The target is a NifU N-terminal domain-containing protein of the NIF FeS cluster assembly system, from the PVC group.

Target sequence: MKVRIDEDLFGRMNEPTSSAVLKGICGDEMEFYLVIRDNVIEDIRYYTEGCEDTLACGYAVARMAKGRTVMDALAINPREIIDSQECLSEEGRHCAILAVSTLYRAIADHLLSP

Starting nanobody, numbered sequentially: QVQLVESGGGLVQAGGSLRLSCAASGSTSGIQIAGWYRQAPGKERELVAAIRLSDGSTYYADSVKGRFTISRDNAKNTVYLQMNSLKPEDTAVYYCAAVDFISFAKYWGQGTQVTVSS

Backbone model:
């Protein structure tokens, strides 16, 4: 069963506060783009040319992270993503790890910004 | 399993300084980000400062920038918060937090009270 994609969150972003790209073990890549203001993720976009599971995980992570502080977003974990996606395949659990890891990388790279 | 233990809180006059410590024990190899939150009575817990343990990059809330310094000693698994030029508005319970990027767990200390008198 396919998960619906919210196009308001899908896509690349010009001039994000921070971004990250990671490649998962299945070969899919996940991209996250964040606008962070006053320690809050005010806007977030995800992009992937990966499978349906990767698209669903990207959306779920983006939806959960939007509006959270950067440290509260670091409480999002793959279990929450897996539980939110009832149709996610067993192989698709790697997609949840990929999406959350990419978000974490984008947040960590923000902490490096002057 | 990671346990975080804060120390260094206390009572200090405005303009004074305190240094908080957060010692981590247990399986700490996956922890990449540590930080300090504070919570004043009747207020929500707020992020004060954070540090990336691999390279020492830091983040500070605007309310403490220029007055507080976060640092780490990776050999001791310890993170510090040096608090200078303290104001009564800094009065809160200060909590250490750490995020494990391998297990995705987030850990909290028990908190240490900081009280700044006028």
């Amino acid at each position: 069963m396919k998960v619906r994609i919210d196009e308001d969150l899908f896509g690349r972003m010009n001039e994000p506060t921070s971004s990250a790209v990671l490649k998962g073990i299945c070969g899919d890549e996940m991209e996250f783009y964040l606008v962070i203001r006053d320690n809050v993720i005010e806007d977030i976009r995800y992009y992937t040319e990966g499978c349906e599971d990767t698209l669903a995980c990207g959306y779920a992570v983006a939806r959960m992270a939007k509006g959270r502080t950067v440290m509260d977003a670091l409480a999002i974990n793959p279990r929450e993503i897996i539980d939110s996606q009832e149709c996610l395949s067993e192989e698709g659990r790697h997609c949840a790890i990929l999406a959350v890891s990419t978000l974490y990388r984008a947040i960590a790279d923000h902490l490096l910004s002057p | 399993q990671v346990q975080l233990v804060e120390s260094g809180g206390g009572l200090v006059q405005a303009g004074g300084s305190l240094r908080l410590s957060c010692a981590a024990s247990g399986s700490t190899s996956g922890i990449q980000i540590a930080g300090w939150y504070r919570q004043a009575p009747g207020k929500e817990r707020e992020l004060v400062a954070a540090i990336r343990l691999s390279d020492g990059s830091t983040y500070y809330a605007d309310s403490v920038k220029g007055r507080f310094t976060i640092s780490r000693d990776n050999a001791k698994n310890t993170v510090y918060l040096q608090m200078n030029s303290l104001k009564p508005e800094d009065t809160a319970v200060y909590y250490c937090a750490a995020v494990d990027f391998i297990s995705f767990a987030k850990y909290w200390g028990q908190g240490t009270q900081v009280t700044v008198s006028s």

All structures and binding effects described here are computed predictions rather than measurements.

The first variant carries Tyr59→Asp in the binder's CDR2. Its parent (the best design so far) is the starting nanobody, which has no reliable pose from which to assign contacts. The Asp59 form is predicted to perform worse than the parent. It also lacks a reliable pose, so the cause is unclear, and the mutation is dropped.

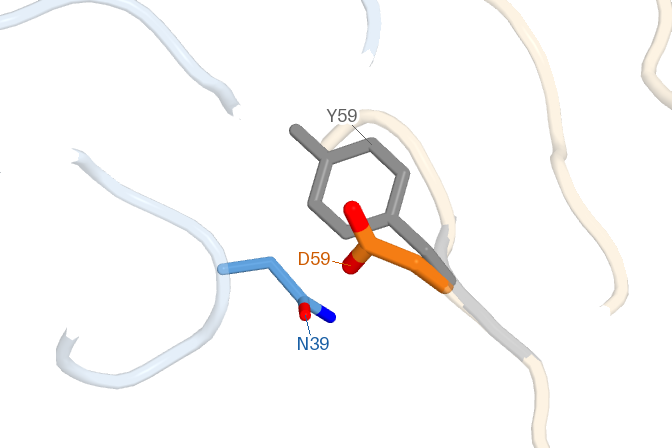
Tyr59→Asp near target Asn39, with the old binder overlaid on the new pose, the old side chain gray, the new one orange and target residues blue. Each close-up shows one of several predicted models, with close polar atoms joined by dashes; the text goes by what most predictions agree on, which may be fewer bonds.

Phe101→Leu replaces an aromatic CDR3 residue whose contacts are likewise undefined. The variant's modelled grip on the target is looser than before. Its placement remains uncertain, though the loss may reflect leucine's smaller surface. Phe101 stays.

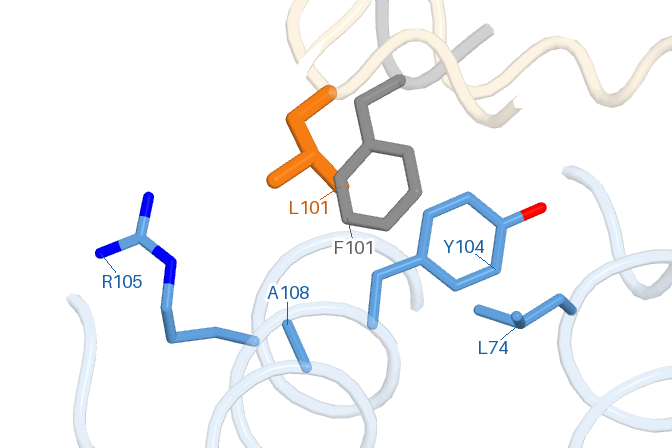
Phe101→Leu with target Leu74, Tyr104, Arg105 and Ala108.

Ile102→Leu alters the next CDR3 residue, again with no known contacts. Modelled in complex with the target, this variant seems about the same as a binder. No dependable pose emerges, and the swap between similar hydrophobic side chains is not kept.

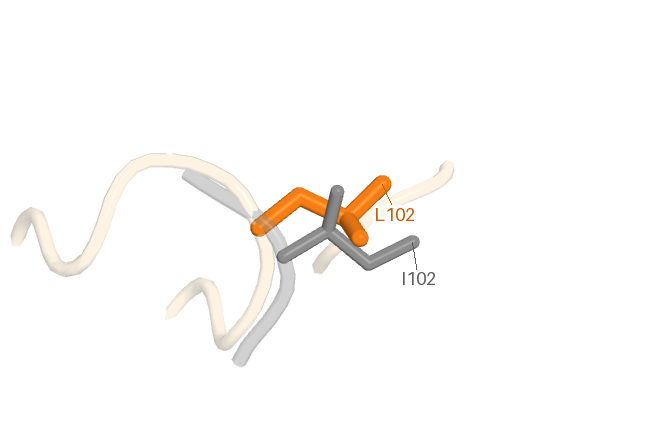
Ile102→Leu, with no target residue close enough to draw.

Ile33→Pro falls in CDR1 of the same unplaced parent. With this mutation present, the binder's hold is expected to loosen. The pose is still unresolved, but proline removes a backbone NH and restricts the chain, which may disturb the loop. Ile33 is retained.

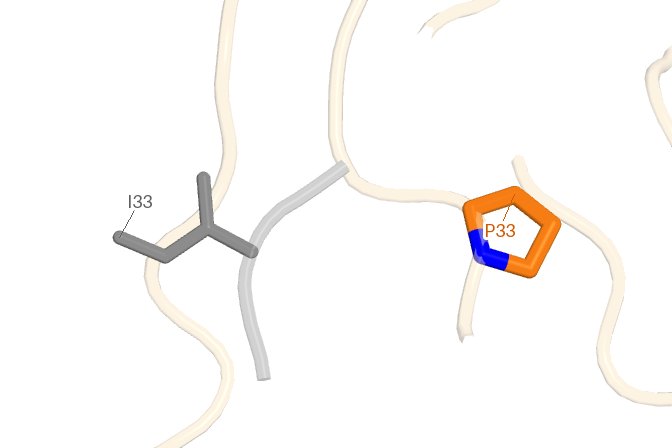
Ile33→Pro, with the old binder overlaid on the new pose and no target residue in range.

Gln32→Glu adds a negative charge at the neighboring CDR1 position, whose partners are also unknown. Against the parent, the variant wins on predicted affinity. The complex now has a defined pose, yet Glu32 makes no lasting contact with the target, so direct interactions do not explain the gain. This variant becomes the parent.

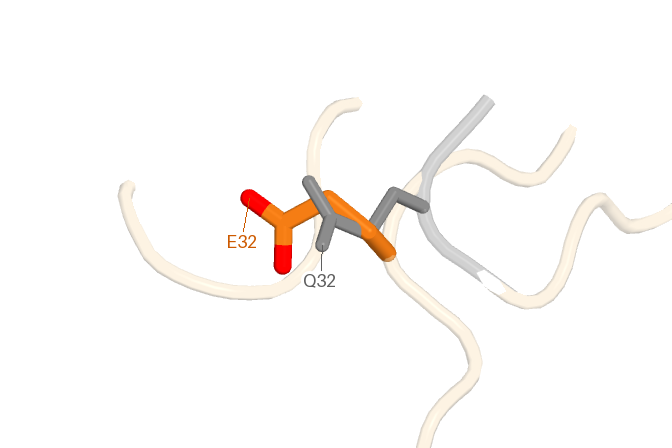
Gln32→Glu, with no target residue nearby.

Ile51→Leu and Tyr59→Ile are made together in CDR2, where Ile51 grazes target Leu112 and Tyr59 rests against target Leu111. With both mutations, binding would probably be severely compromised. The variant no longer settles into a reliable pose. Losing the tyrosine ring is a plausible cause, but the two effects cannot be separated, and neither mutation is kept.

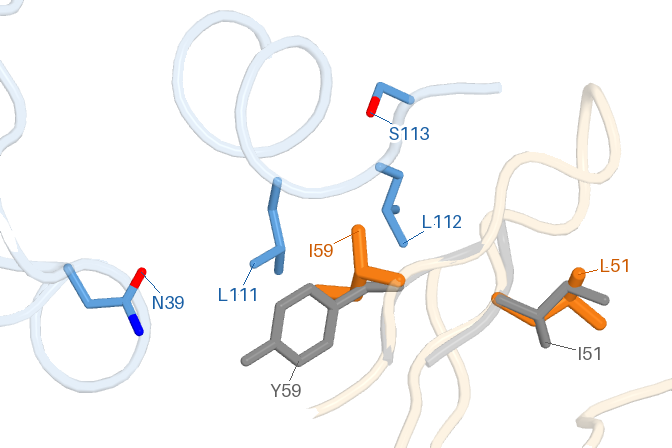
Tyr59→Ile and Ile51→Leu overlaid on the earlier pose, with target Asn39, Leu111, Leu112 and Ser113.

Tyr59→Lys changes only the residue lying against target Leu111. This form is predicted to perform worse than the parent. Lys59 contacts target His110 and Leu111, while binder Glu32 gains a salt bridge to target Arg105 and binder Phe101 packs against the same arginine. Additional contacts thus do not guarantee a better design. Aspartate and lysine both fall short here, suggesting that an uncharged ring suits the leucine surface better than either charge. Tyr59 stays.

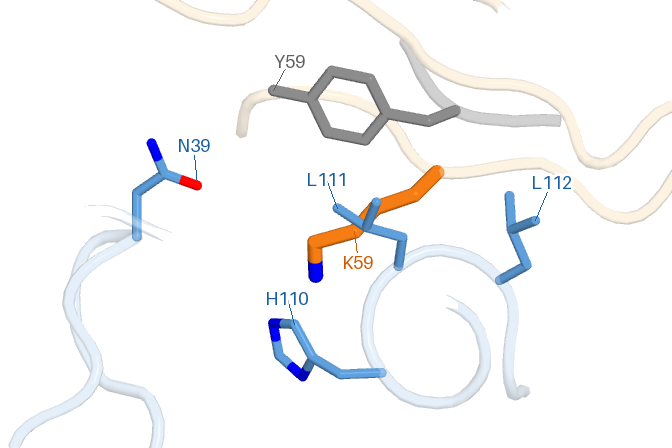
Tyr59→Lys with target Asn39, His110, Leu111 and Leu112.

Leu53→Ile alters a CDR2 residue with no persistent target contact. The variant's computed grip is tighter than before. Ile53 also stays off the target, but binder Phe101 gains packing against target Leu74. The β-branched side chain may act indirectly, shifting how the loops sit. The mutation joins Glu32 in the parent.

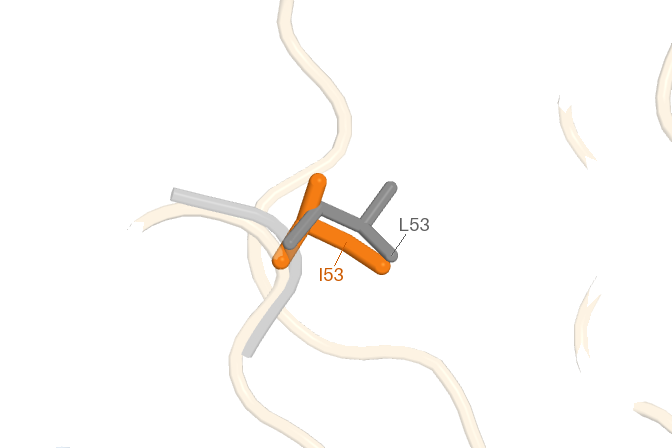
Leu53→Ile, with no target residue close enough to draw.

Thr28→Ile in CDR1 is paired with Ala105→Gly in CDR3, and neither original residue touches the target consistently. In the modelled complex, the variant appears to be a stronger binder. The new residues make no steady contact either, which leaves the gain unexplained and attributable only to the pair. Both are carried forward.

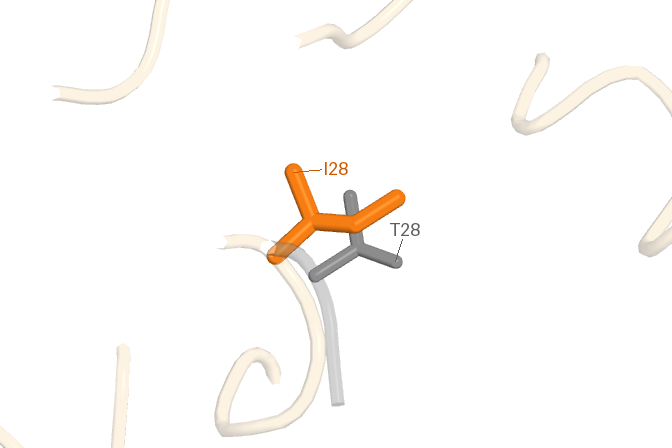
Thr28→Ile, with no target residue in range.

Thr58→Leu changes a CDR2 residue whose backbone hydrogen-bonds to the backbone of target Ser113. With leucine present, the binder's hold is predicted to loosen sharply. The bond disappears, and Leu58 only brushes target Leu111 and Leu112. Binder Ile33 also loses its packing on target Leu112, as does binder Ser57 on target Ser113. Threonine probably helps hold this strand in position to pair with the target's tail, and it is retained.

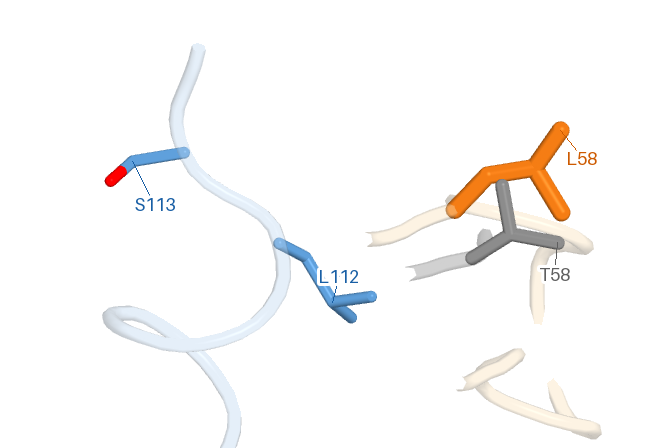
Thr58→Leu with target Leu112 and Ser113.

Phe104→Tyr adds a hydroxyl to a CDR3 ring that nestles among target Pro78, Ile97, Val100 and Tyr104, while the residue's backbone hydrogen-bonds to target Asn77. Against the parent, the variant loses heavily on predicted affinity. The new tyrosine packs against target Asn77, Pro78, Val100 and Tyr104 and hydrogen-bonds to target Ser101. However, the Ile97 contact and the backbone bond are gone, and binder Ser57 leaves target Ser113. The largely hydrophobic pocket seems unable to take the hydroxyl without displacing the ring. The mutation is dropped.

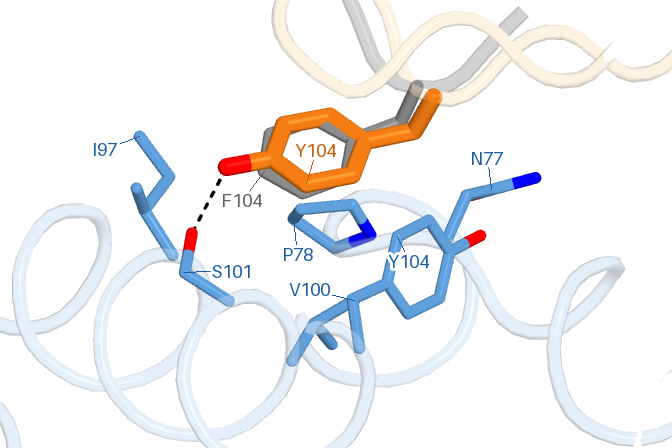
Phe104→Tyr with target Asn77, Pro78, Ile97, Val100, Ser101 and Tyr104.

Phe104→Ile replaces the same pocket-filling ring with a branched aliphatic side chain. If this mutation were made, binding would probably be greatly weakened. No reliable pose remains. Taken with the tyrosine result, this suggests that the pocket needs the size and flat shape of phenylalanine as well as its nonpolar character. Phe104 stays.

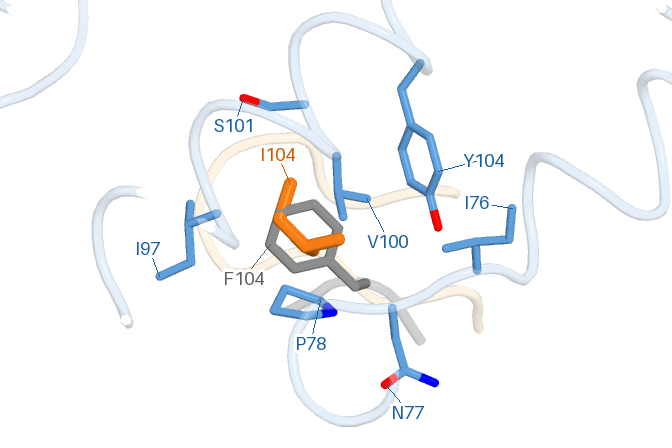
Phe104→Ile with target residues including Pro78, Ile97, Val100 and Tyr104.

Thr58→Ala is combined with Lys106→Phe in CDR3. In the parent, Thr58 pairs with the backbone of target Ser113, and Lys106 hydrogen-bonds to the backbone of target Met71. The double mutant is predicted to perform far worse. Phe106 lies against target Leu74 and Ala75, Ala58 only skims target Leu112, and binder Ser57 loses target Ser113. The new packing apparently cannot offset two lost hydrogen bonds, although this variant cannot apportion the damage. Both mutations are discarded.

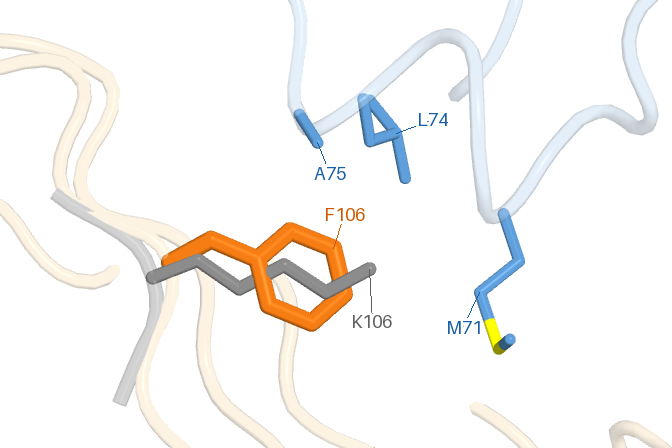
Lys106→Phe with target Met71, Leu74 and Ala75.

Phe101→Lys replaces a ring that now packs against target Leu74, Tyr104 and Ala108. The variant's modelled grip is much looser than before, and its pose becomes uncertain. A flexible, charged side chain is probably a poor cover for this nonpolar patch, and the earlier leucine result also points to a need for the broad ring. Phe101 is kept.

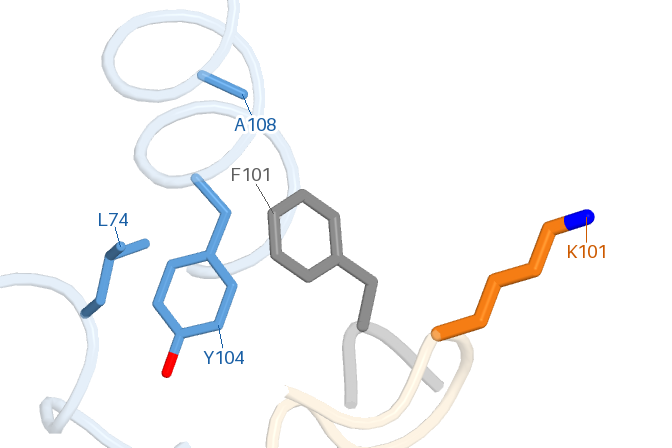
Phe101→Lys overlaid on the earlier pose, with target Leu74, Tyr104 and Ala108.

Ser57→Leu enlarges a CDR2 residue that sits against target Leu112 and Ser113. Modelled with the target, the variant seems a far weaker binder. It has no dependable pose, possibly because leucine crowds the spot where the two backbones approach each other. Ser57 stays.

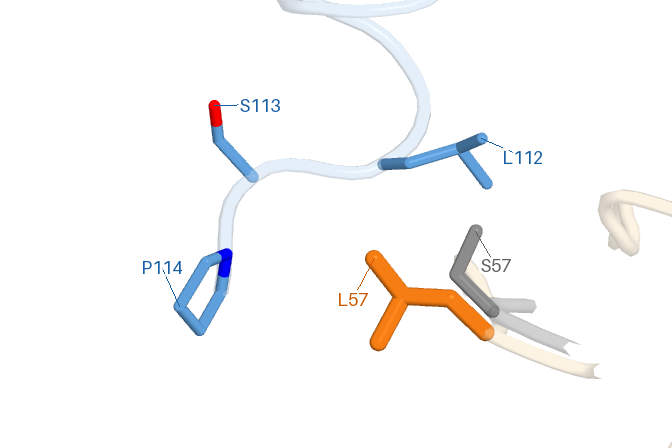
Ser57→Leu with target Leu112, Ser113 and Pro114.

Asp100→Glu lengthens a CDR3 side chain that makes only marginal contact with target Tyr104. With glutamate present, the binder's hold is expected to loosen greatly. The defined pose is lost, which so slight a contact does not explain. Aspartate may instead support the loop that presents binder Phe101 and Phe104, and it is retained.

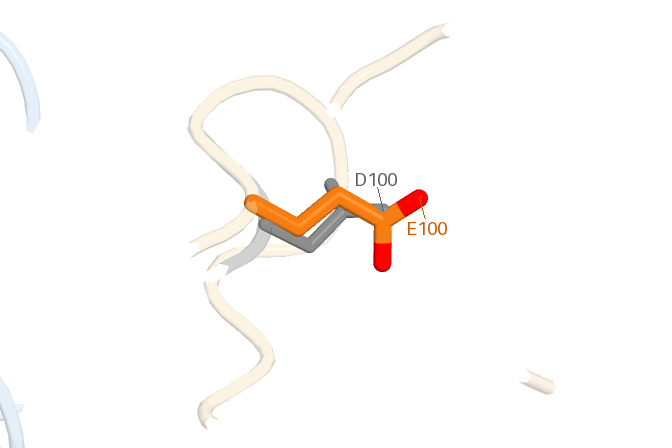
Asp100→Glu, with no target residue close enough to draw.

Thr58→Ala, made alone, shortens the residue paired with the backbone of target Ser113. Against the parent, the variant loses by a wide margin on predicted affinity. The hydrogen bond is again absent and Ala58 only grazes target Leu111 and Leu112, although binder Lys106 gains contact with target Ala75. This mutation is therefore damaging even without Lys106→Phe. Since both a larger and a smaller side chain break the pairing, threonine's β-branching or hydroxyl probably sets the required backbone geometry. Thr58 stays.

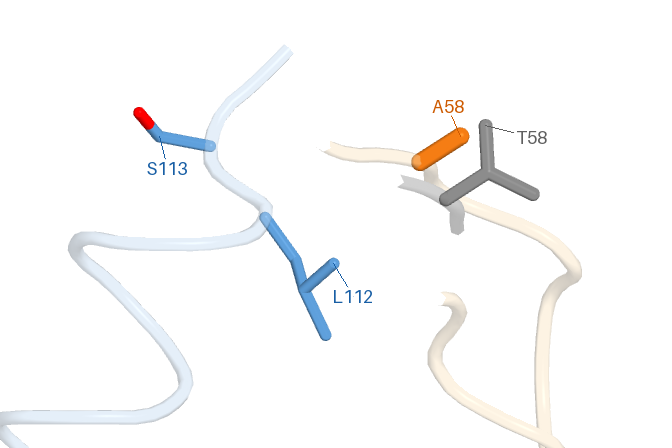
Thr58→Ala with target Leu112 and Ser113.

Phe101→Leu is paired with Ser103→Trp in CDR3, where Phe101 covers target Leu74, Tyr104 and Ala108 and Ser103 lightly touches target Asn77. With both mutations, binding would probably be badly compromised. The model finds no reliable pose. Leu101 was already unfavorable in the starting design, so the bulky tryptophan's share of the loss is unknown. Neither is kept.

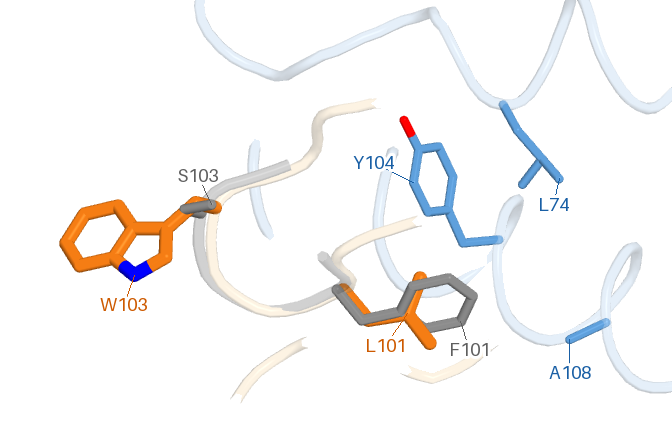
Phe101→Leu and Ser103→Trp with target Leu74, Tyr104 and Ala108.

The best design overall carries Thr28→Ile, Gln32→Glu, Leu53→Ile and Ala105→Gly. It is predicted to bind far better than the starting nanobody and has a confidently modelled interface, although none of the four new residues contacts the target steadily.

Final sequence: QVQLVESGGGLVQAGGSLRLSCAASGSISGIEIAGWYRQAPGKERELVAAIRISDGSTYYADSVKGRFTISRDNAKNTVYLQMNSLKPEDTAVYYCAAVDFISFGKYWGQGTQVTVSS

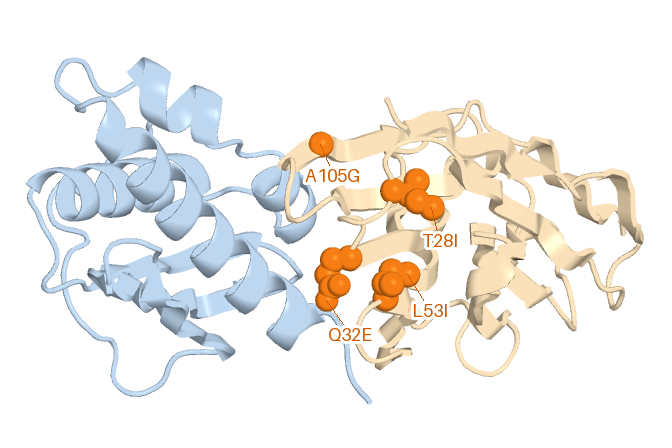
The whole final complex, with the target pale blue, the binder pale orange and side chains that differ from the start as orange spheres.

For this target, the predictions favor two CDR3 phenylalanines on a largely nonpolar helical surface. Binder Phe104 fills the pocket formed by target Pro78, Ile97, Val100 and Tyr104, and binder Phe101 covers target Leu74, Tyr104 and Ala108. Near the target's C-terminus, they favor a small Ser57, a Thr58 that pairs with the backbone of target Ser113, and an aromatic Tyr59 against target Leu111.

Binder Ile33 adds packing on target Ala108 and Leu112. Binder Arg52 touches that leucine too and forms a salt bridge with target Asp109, despite lying near the like-charged target Arg105. Binder framework residues Tyr37 and Leu47 pack against target Met71, whose backbone accepts a hydrogen bond from binder Lys106. The contributions of Arg52, Tyr37, Leu47 and Lys106 were not tested individually.

On the binder, the predictions argue against replacing either phenylalanine or Thr58, placing a charge at 59, adding bulk at 57, introducing proline at 33 or lengthening Asp100. They favor preserving these residues and seeking gains at positions just outside the contact surface.